Scientist: The target is a DUF1128 family protein from Shimazuella, possibly just one domain of it, and the binder is a nanobody.

Target: MTTNENKNPDLETLVLEIKNHLNVVNAALIQPEDFSAASYDDIVELHEYVKKKQGKLTLMEIEGVLDELRSLRQSK

Starting nanobody: EVQLVESGGGLVQAGGSLGLSCSASGLISSIRRMGWYRQAPGKQREFVARIFRSGNTNYADTVKGRFTISRDNAKNTVYLQMNSLKPEDTAVYYCSSFTLEGGNYWGQGTLVTVSS

In silico complex, binder last:
Amino acid sequence: MTTNENKNPDLETLVLEIKNHLNVVNAALIQPEDFSAASYDDIVELHEYVKKKQGKLTLMEIEGVLDELRSLRQSK
Amino acid sequence: EVQLVESGGGLVQAGGSLGLSCSASGLISSIRRMGWYRQAPGKQREFVARIFRSGNTNYADTVKGRFTISRDNAKNTVYLQMNSLKPEDTAVYYCSSFTLEGGNYWGQGTLVTVSS
Repeated sequence: MTTNENKNPDLETLVLEIKNHLNVVNAALIQPEDFSAASYDDIVELHEYVKKKQGKLTLMEIEGVLDELRSLRQSK
Repeated sequence: EVQLVESGGGLVQAGGSLGLSCSASGLISSIRRMGWYRQAPGKQREFVARIFRSGNTNYADTVKGRFTISRDNAKNTVYLQMNSLKPEDTAVYYCSSFTLEGGNYWGQGTLVTVSS
């Protein structure tokens, strides 16, 4: 959540909810602050996919979600 | 399953330009990001550029400012415009696509040769 109003869930909330659905230790290395507004639409779509699966992701899908998040994050 | 077909490779002089394209077919609604990798003889395959569904892009530092990736969402086709080419850009260029369910898919590659 930002200090300013926004109409959609903020990036932090979306990333944290994705991590919660993954429920794996490997997701702990991904932090909301790793992402910028440029990734927002991609994060929204990923969130919708994970939420629709209701925690029933296969191992390949879990790794795929993590890989997509790593690809979307800013380089450190 | 996704099938990828690259085109546009060839021989070009240093300082020149070349455009690559890659068409995706099959389960195209599952495609998240698309991209380009390259492999020079005796080297490991390396990342060149990627473009996400949203149009968000990433580039390898070695090509930033010279290469531009773009995507035609209506055709699931990705393009790589390569400008200011150098001999070290010589490689087989591979198109890639990524799905959450199936991982990475790769094309057969297209050879780009940059002569001095």

What is the site like?

Colleague: It is mostly helical, with acidic residues such as D42, E45, E61, D67 and E68 among the nonpolar side chains of L46, Y49, V65 and L72. Numbering runs sequentially along each chain, without an antibody scheme. All structures and binding effects here are computed estimates, untested by experiment.

Scientist: The starting nanobody is the current lead. In its CDR2, R53 forms a salt bridge with target E45 and S54 hydrogen-bonds to target D42. In CDR3, E101 packs against and hydrogen-bonds to target Y49, while G102 grazes target M60. Is the effect of R53I+S54A+E101D+G102E, or R53->I + S54->A + E101->D + G102->E, positive, negative or null?

Colleague: Strongly negative for predicted affinity, with no reliable pose. Losing polar partners for the target's acids while adding negative charge may be responsible.

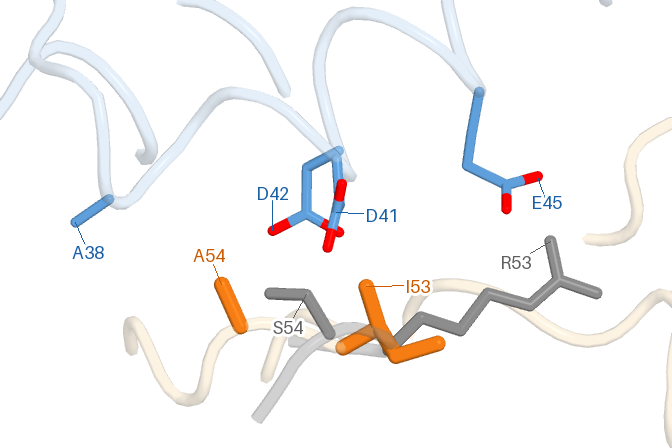
S54->A and R53->I near target D42 and E45, with old side chains gray, new ones orange and target residues blue. In every panel, a dashed line is a polar contact in that particular model; the text counts only contacts that most of the models share.

Scientist: Binder R50 rests on target S71, N56 touches target A38 and hydrogen-bonds to S39, and F98 lies against target G64. Does R50->K + N56->G + F98->Y + G102->D gain affinity?

Colleague: No, predicted affinity falls sharply, and the docking is uncertain. G56 has no side chain to hydrogen-bond, and D102 brings acid toward an acidic surface, but their effects can't be separated from the rest.

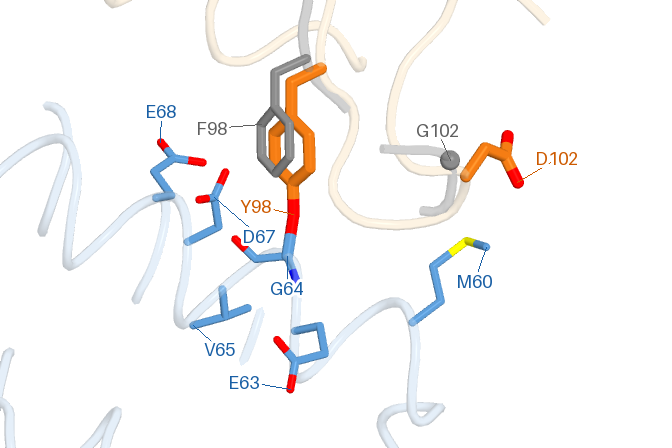
F98->Y and G102->D near target M60, G64 and D67.

Scientist: Binder F52 contacts target D42, E68, S71 and L72, and N58 skims S71. Binder L100 sits against target L46, Y49, G64 and V65. Does F52->I + N58->A + L100->R + E101->R do anything to binding?

Colleague: Yes, it is predicted to weaken it greatly, and no convincing complex emerges. Arginine might seem suited to an acidic target, but position 100 faces a largely nonpolar patch.

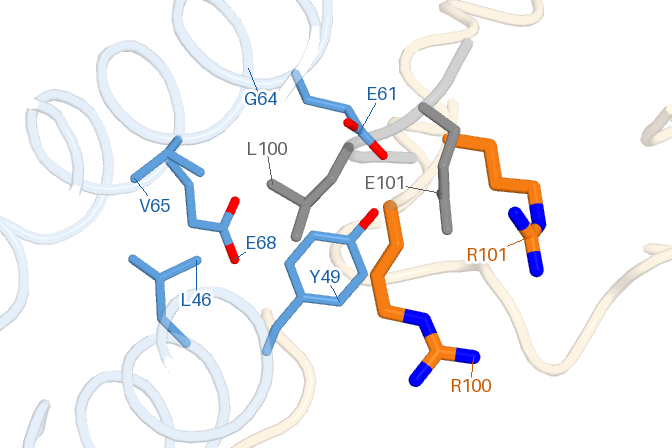
L100->R and E101->R overlaid on the earlier pose, near target L46, Y49 and E61.

Scientist: Binder S29 and N104 have no lasting target contacts, unlike the broadly packed F52. How does S29->G + F52->Y + N58->V + N104->E affect the thermodynamic favourability of binding?

Colleague: It goes down in the prediction, and the pose is unresolved. The added hydroxyl at 52 or the extra negative charge could be at fault.

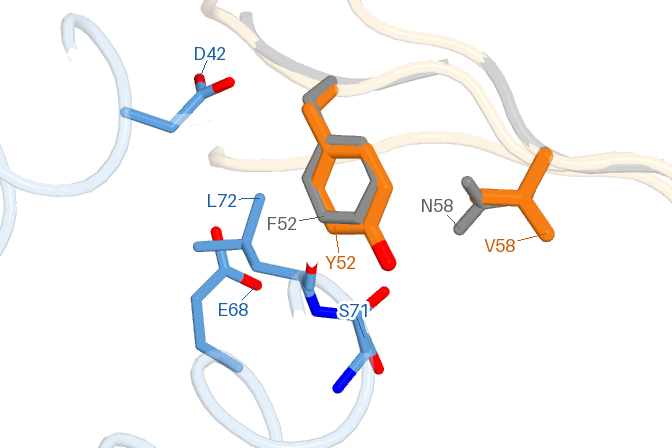
F52->Y and N58->V overlaid on the earlier pose, near target D42, S71 and L72.

Scientist: Take F52->V alone, replacing the ring that spans target D42 to L72. Does this mutant bind less or more avidly than the current lead?

Colleague: Much less avidly, by prediction, with no dependable placement. Valine is hydrophobic too, but probably too short to cover that surface.

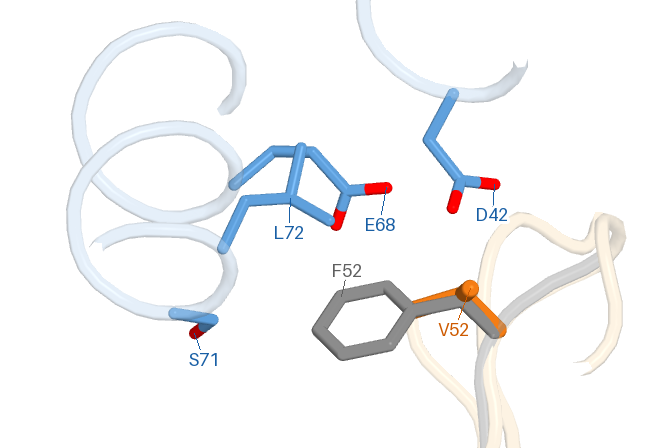
F52->V overlaid on the earlier pose, near target D42, E68, S71 and L72.

Scientist: Evaluate S54->D + N56->Y + F98->H + L100->K against the current lead. It alters the hydrogen bonds to target D42 and S39 and the packing around target G64.

Colleague: It probably underperforms by a wide margin, and its modelled position is unreliable. D54 could repel target D42, while H98 and K100 make nonpolar contacts more polar.

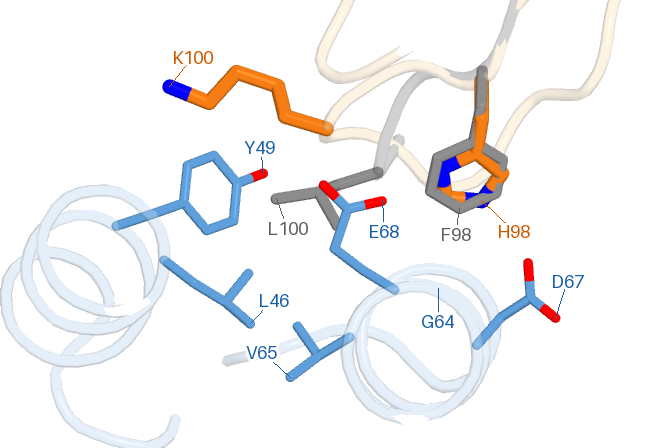
L100->K and F98->H overlaid on the earlier pose, near target Y49, G64 and V65.

Scientist: In CDR1, R32 touches target L46 and forms salt bridges with target E45 and E68. Is R32->Y + S54->G + F98->N + L100->E, which also alters the D42 and G64 contacts, positive, negative or null?

Colleague: Very negative in the prediction, with no trustworthy arrangement. Among several possible causes, E100 would put a charge against target L46 and V65.

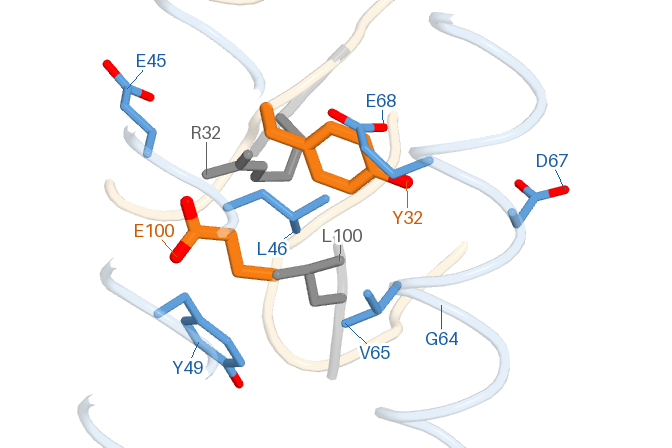
L100->E and R32->Y overlaid on the earlier pose, near target E45, L46 and E68.

Scientist: Binder R33 pairs with target D67 and E68 and leans on S71. Is R33->K + F52->Y + S54->D + E101->T, also changing contacts at target L72, D42 and Y49, a gain in affinity?

Colleague: No, a large loss is expected, and the binding mode is unclear. Lysine preserves the charge, but aspartate again faces target D42, a plausible liability.

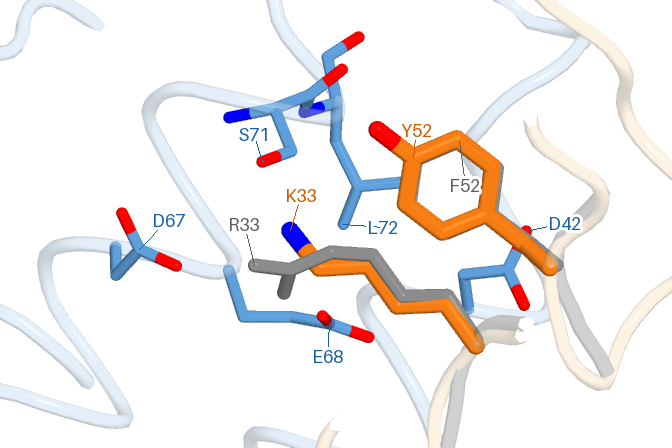
R33->K and F52->Y overlaid on the earlier pose, near target D67, E68 and S71.

Scientist: Binder R33, R50 and F52 all touch target S71, and L100 covers target V65. Does R33->Y + R50->A + F52->I + L100->Q change binding at all?

Colleague: Yes, modelled binding is far weaker, without a settled pose. A smaller residue at 52 and a polar one at 100 may cost packing, though no substitution is isolated.

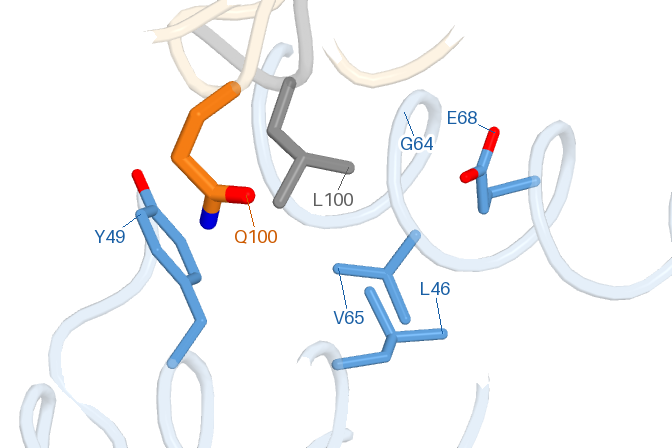
L100->Q overlaid on the earlier pose, near target L46, Y49 and V65.

Scientist: How does L100->I alone affect the favourability of binding? The leucine touches target L46, Y49, G64 and V65.

Colleague: It goes up in the prediction, and this mutant becomes the current lead. I100 keeps target Y49, G64 and V65 and trades L46 for E61. Binder F98 gains contact with target D67, while R32 loses its E45 salt bridge and R50 eases off S71. Branching nearer the backbone may seat CDR3 better while keeping it hydrophobic.

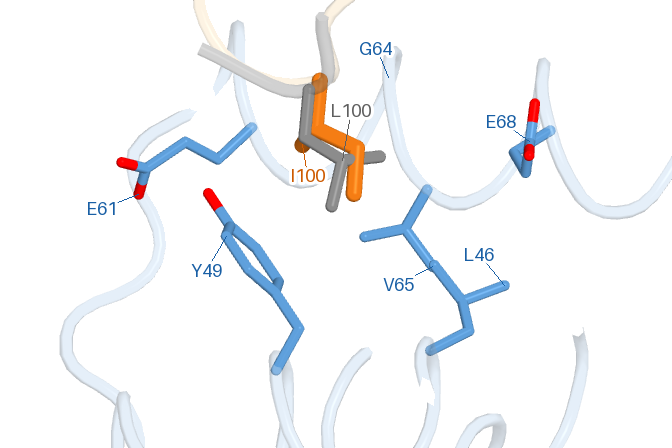
L100->I near target L46, Y49, E61 and V65.

Scientist: Binder R32 now rests on target Y49 and E68, E101 still holds Y49, and G102 brushes M60. Does R32->F + I100->L + E101->P + G102->Q bind less or more avidly than the current lead?

Colleague: Far less avidly, as modelled. F32 lies on target E45 and L46, L100 keeps Y49 and E61 but loses G64 and V65, and P101 and Q102 make only glancing contacts. Binder R33 also lets go of target S71. Undoing the isoleucine probably contributes, and proline may distort the loop.

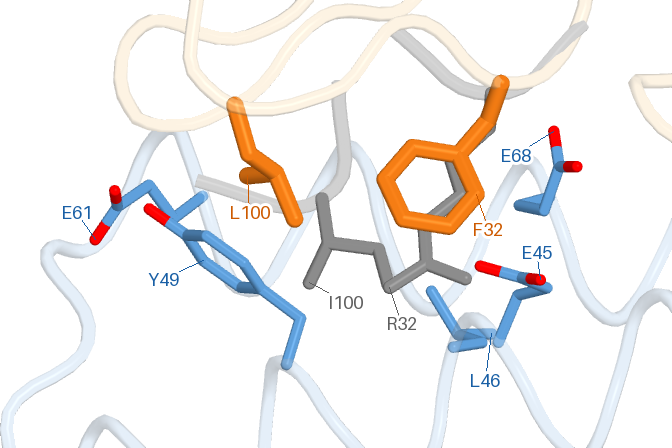
I100->L and R32->F near target E45, L46 and Y49, with the earlier binder overlaid on the new pose.

Scientist: In the current lead, F98 lies across target G64, D67 and E68. Evaluate F98->Y.

Colleague: It probably underperforms badly. Y98 is modelled hydrogen-bonding to the backbone of target G64 and still touches G64 and D67, but loses E68. Binder E101 also sits close to the like-charged target E61. The new bond may not repay the cost of accommodating a hydroxyl, though the contacts hardly explain so large a drop.

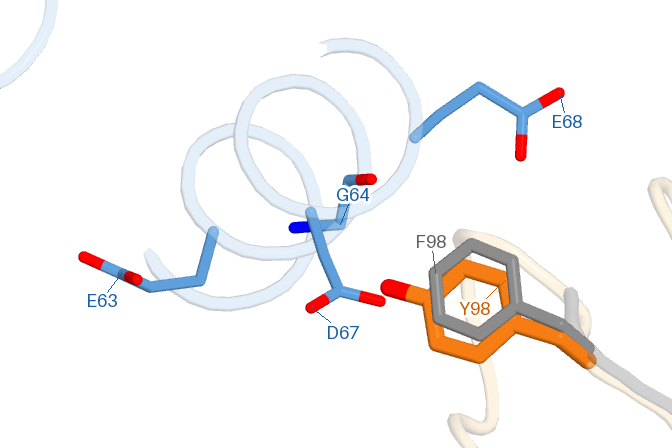
F98->Y near target G64, D67 and E68.

Scientist: Binder F52 covers target L72, R53 pairs with E45, N56 touches A38 and F98 covers G64. Is F52->Q + R53->Y + N56->Y + F98->Y positive, negative or null?

Colleague: Heavily negative by prediction, with no credible docking. It includes Y98, already costly alone, and removes both the ring at 52 and the charge at 53.

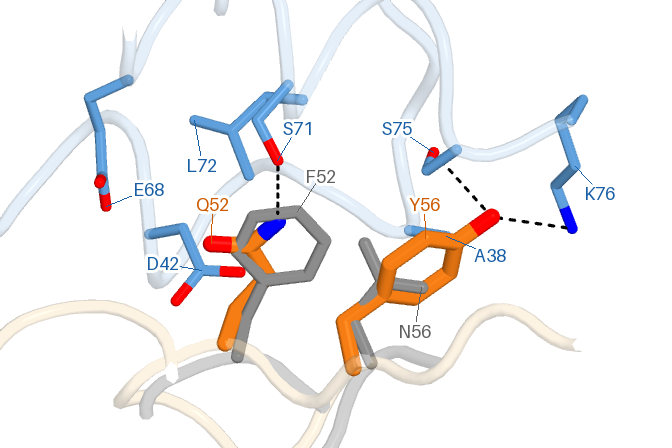
N56->Y and F52->Q near target A38, D42 and L72.

Scientist: Is R32->S, replacing the arginine against target Y49 and E68, a gain-of-affinity substitution?

Colleague: No, predicted affinity is about unchanged, so the current lead stays. S32 hydrogen-bonds to target E68. Binder R50, N56 and I100 gain contacts with target S71, D42 and E68 respectively, while E101 loses Y49. These changes may cancel, suggesting that arginine is dispensable here.

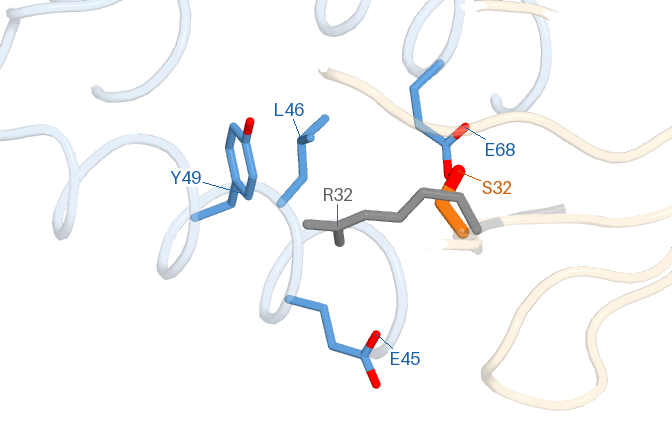
R32->S near target Y49 and E68.

Scientist: Binder R50 only brushes target S71 in the current lead. Does R50->A do anything to binding?

Colleague: Yes, it is predicted to weaken it. A50 has no stable target contact, although binder R32 gains target L46 and N58 bonds to the backbone of S71. The contacts don't explain the loss. Arginine may support neighbouring side chains or offset the target's negative charge.

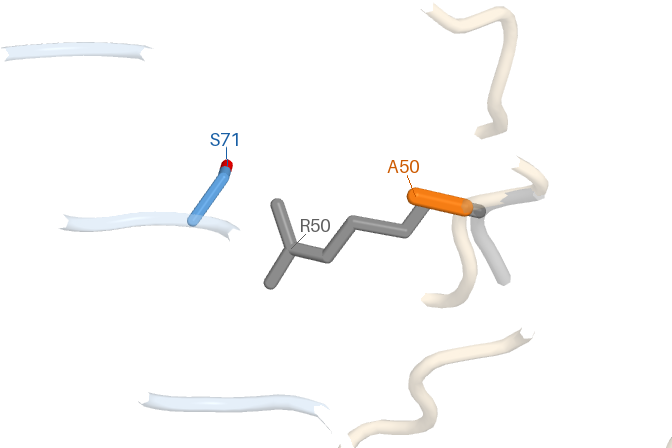
R50->A near target S71.

Scientist: Binder R33 has salt bridges to target D67 and E68, and both packs against and hydrogen-bonds to S71. How does R33->S affect the favourability of binding?

Colleague: It drops steeply in the prediction, leaving no well-defined complex. Serine is probably too short to reach those partners.

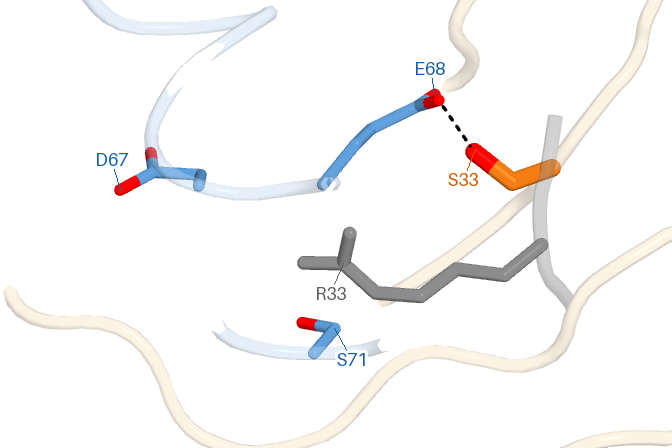
R33->S near target D67, E68 and S71.

Scientist: Consider S30->R + R33->Y + N58->Q + G102->S. Besides those R33 contacts, S30 has no persistent partner, while N58 and G102 skim target S71 and M60. Less or more avid than the current lead?

Colleague: More avid, as computed, so it becomes the current lead. Y33 gives up the salt bridges but packs on target E68 and S71 and hydrogen-bonds to S71. Q58 reaches that serine's backbone, while R30 and S102 make no steady contact. Binder R32 bridges to target E68, R50 rests on S71 and N56 bonds to D42, though F52 loses E68.

Reach may matter more than charge at 33, but no single substitution can take the credit. Y33 also appears in the poorly scoring mutant with A50, I52 and Q100, so context counts.

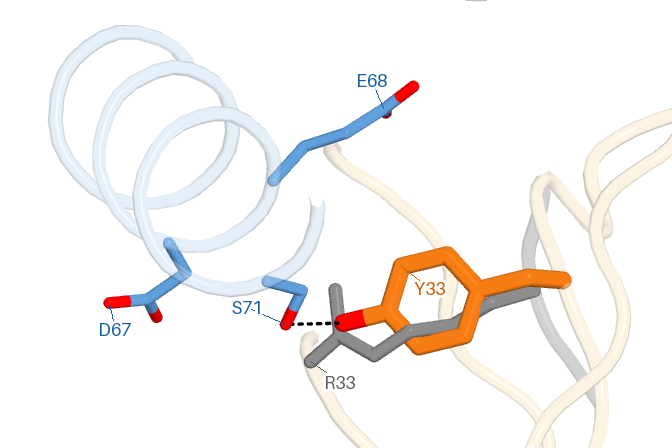
R33->Y near target D67, E68 and S71.

Scientist: Evaluate F98->T against this lead, where the ring still covers target G64, D67 and E68.

Colleague: It probably underperforms severely, and the model finds no firm pose. Glycine leaves a flat spot on a helix that a ring can cover, and threonine is likely too small.

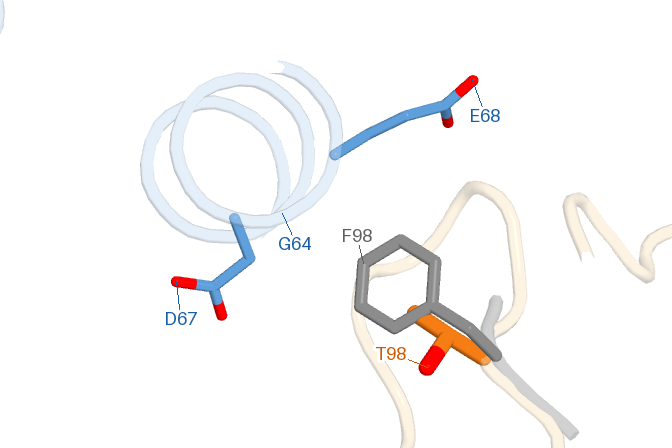
F98->T overlaid on the earlier pose, near target G64, D67 and E68.

Scientist: Binder R53 pairs with target E45, S54 and N56 bond to D42, N56 also bonds to the A38 backbone, and I100 covers Y49, E61, G64 and V65. Is R53->L + S54->N + N56->G + I100->N positive, negative or null?

Colleague: Strongly negative for expected affinity, with the orientation left uncertain. Disturbing CDR2's polar network and CDR3's hydrophobic contact together probably leaves too little grip.

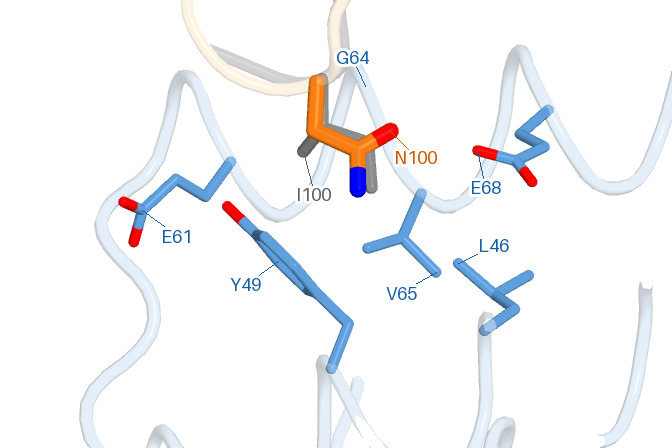
I100->N overlaid on the earlier pose, near target Y49, E61, G64 and V65.

Scientist: Which design comes out best overall?

Colleague: The one carrying S30->R + R33->Y + N58->Q + L100->I + G102->S. It is predicted to bind far better than the start, with moderate confidence in its interface.

Final nanobody: EVQLVESGGGLVQAGGSLGLSCSASGLISRIRYMGWYRQAPGKQREFVARIFRSGNTQYADTVKGRFTISRDNAKNTVYLQMNSLKPEDTAVYYCSSFTIESGNYWGQGTLVTVSS

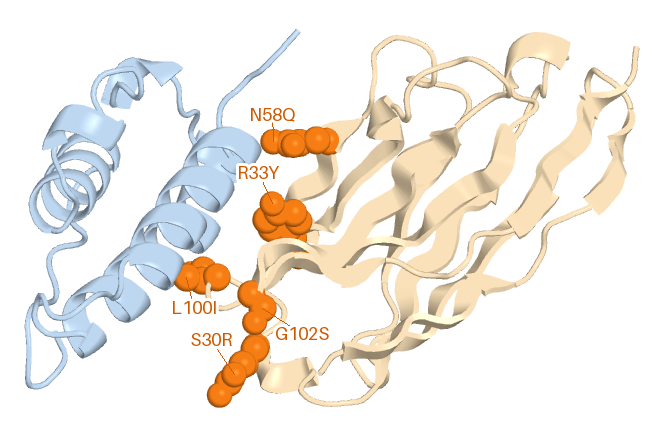
The whole final complex, with the target pale blue, the binder pale orange and side chains that differ from the start as orange spheres.

Scientist: So what does this target want from a binder?

Colleague: The predictions favor hydrophobic packing at three binder positions: phenylalanine at 52 against target L72, phenylalanine at 98 over target G64, and isoleucine at 100 against target Y49 and V65. Position 33 seems to need a long side chain that reaches target E68 and S71, either arginine or, in the right company, tyrosine. Arginine is preferred to alanine at 50, while 32 tolerates serine.

The best model also has R53 pairing with target E45, S54 and N56 bonding to target D42, and Q58 bonding to the backbone of target S71, though none is tested alone. The predictions argue against shrinking 33, 52 or 98, or adding a hydroxyl at 98. Less certainly, since those substitutions come only in combinations, they disfavor polar or charged residues at 100 and new acids facing this already acidic surface.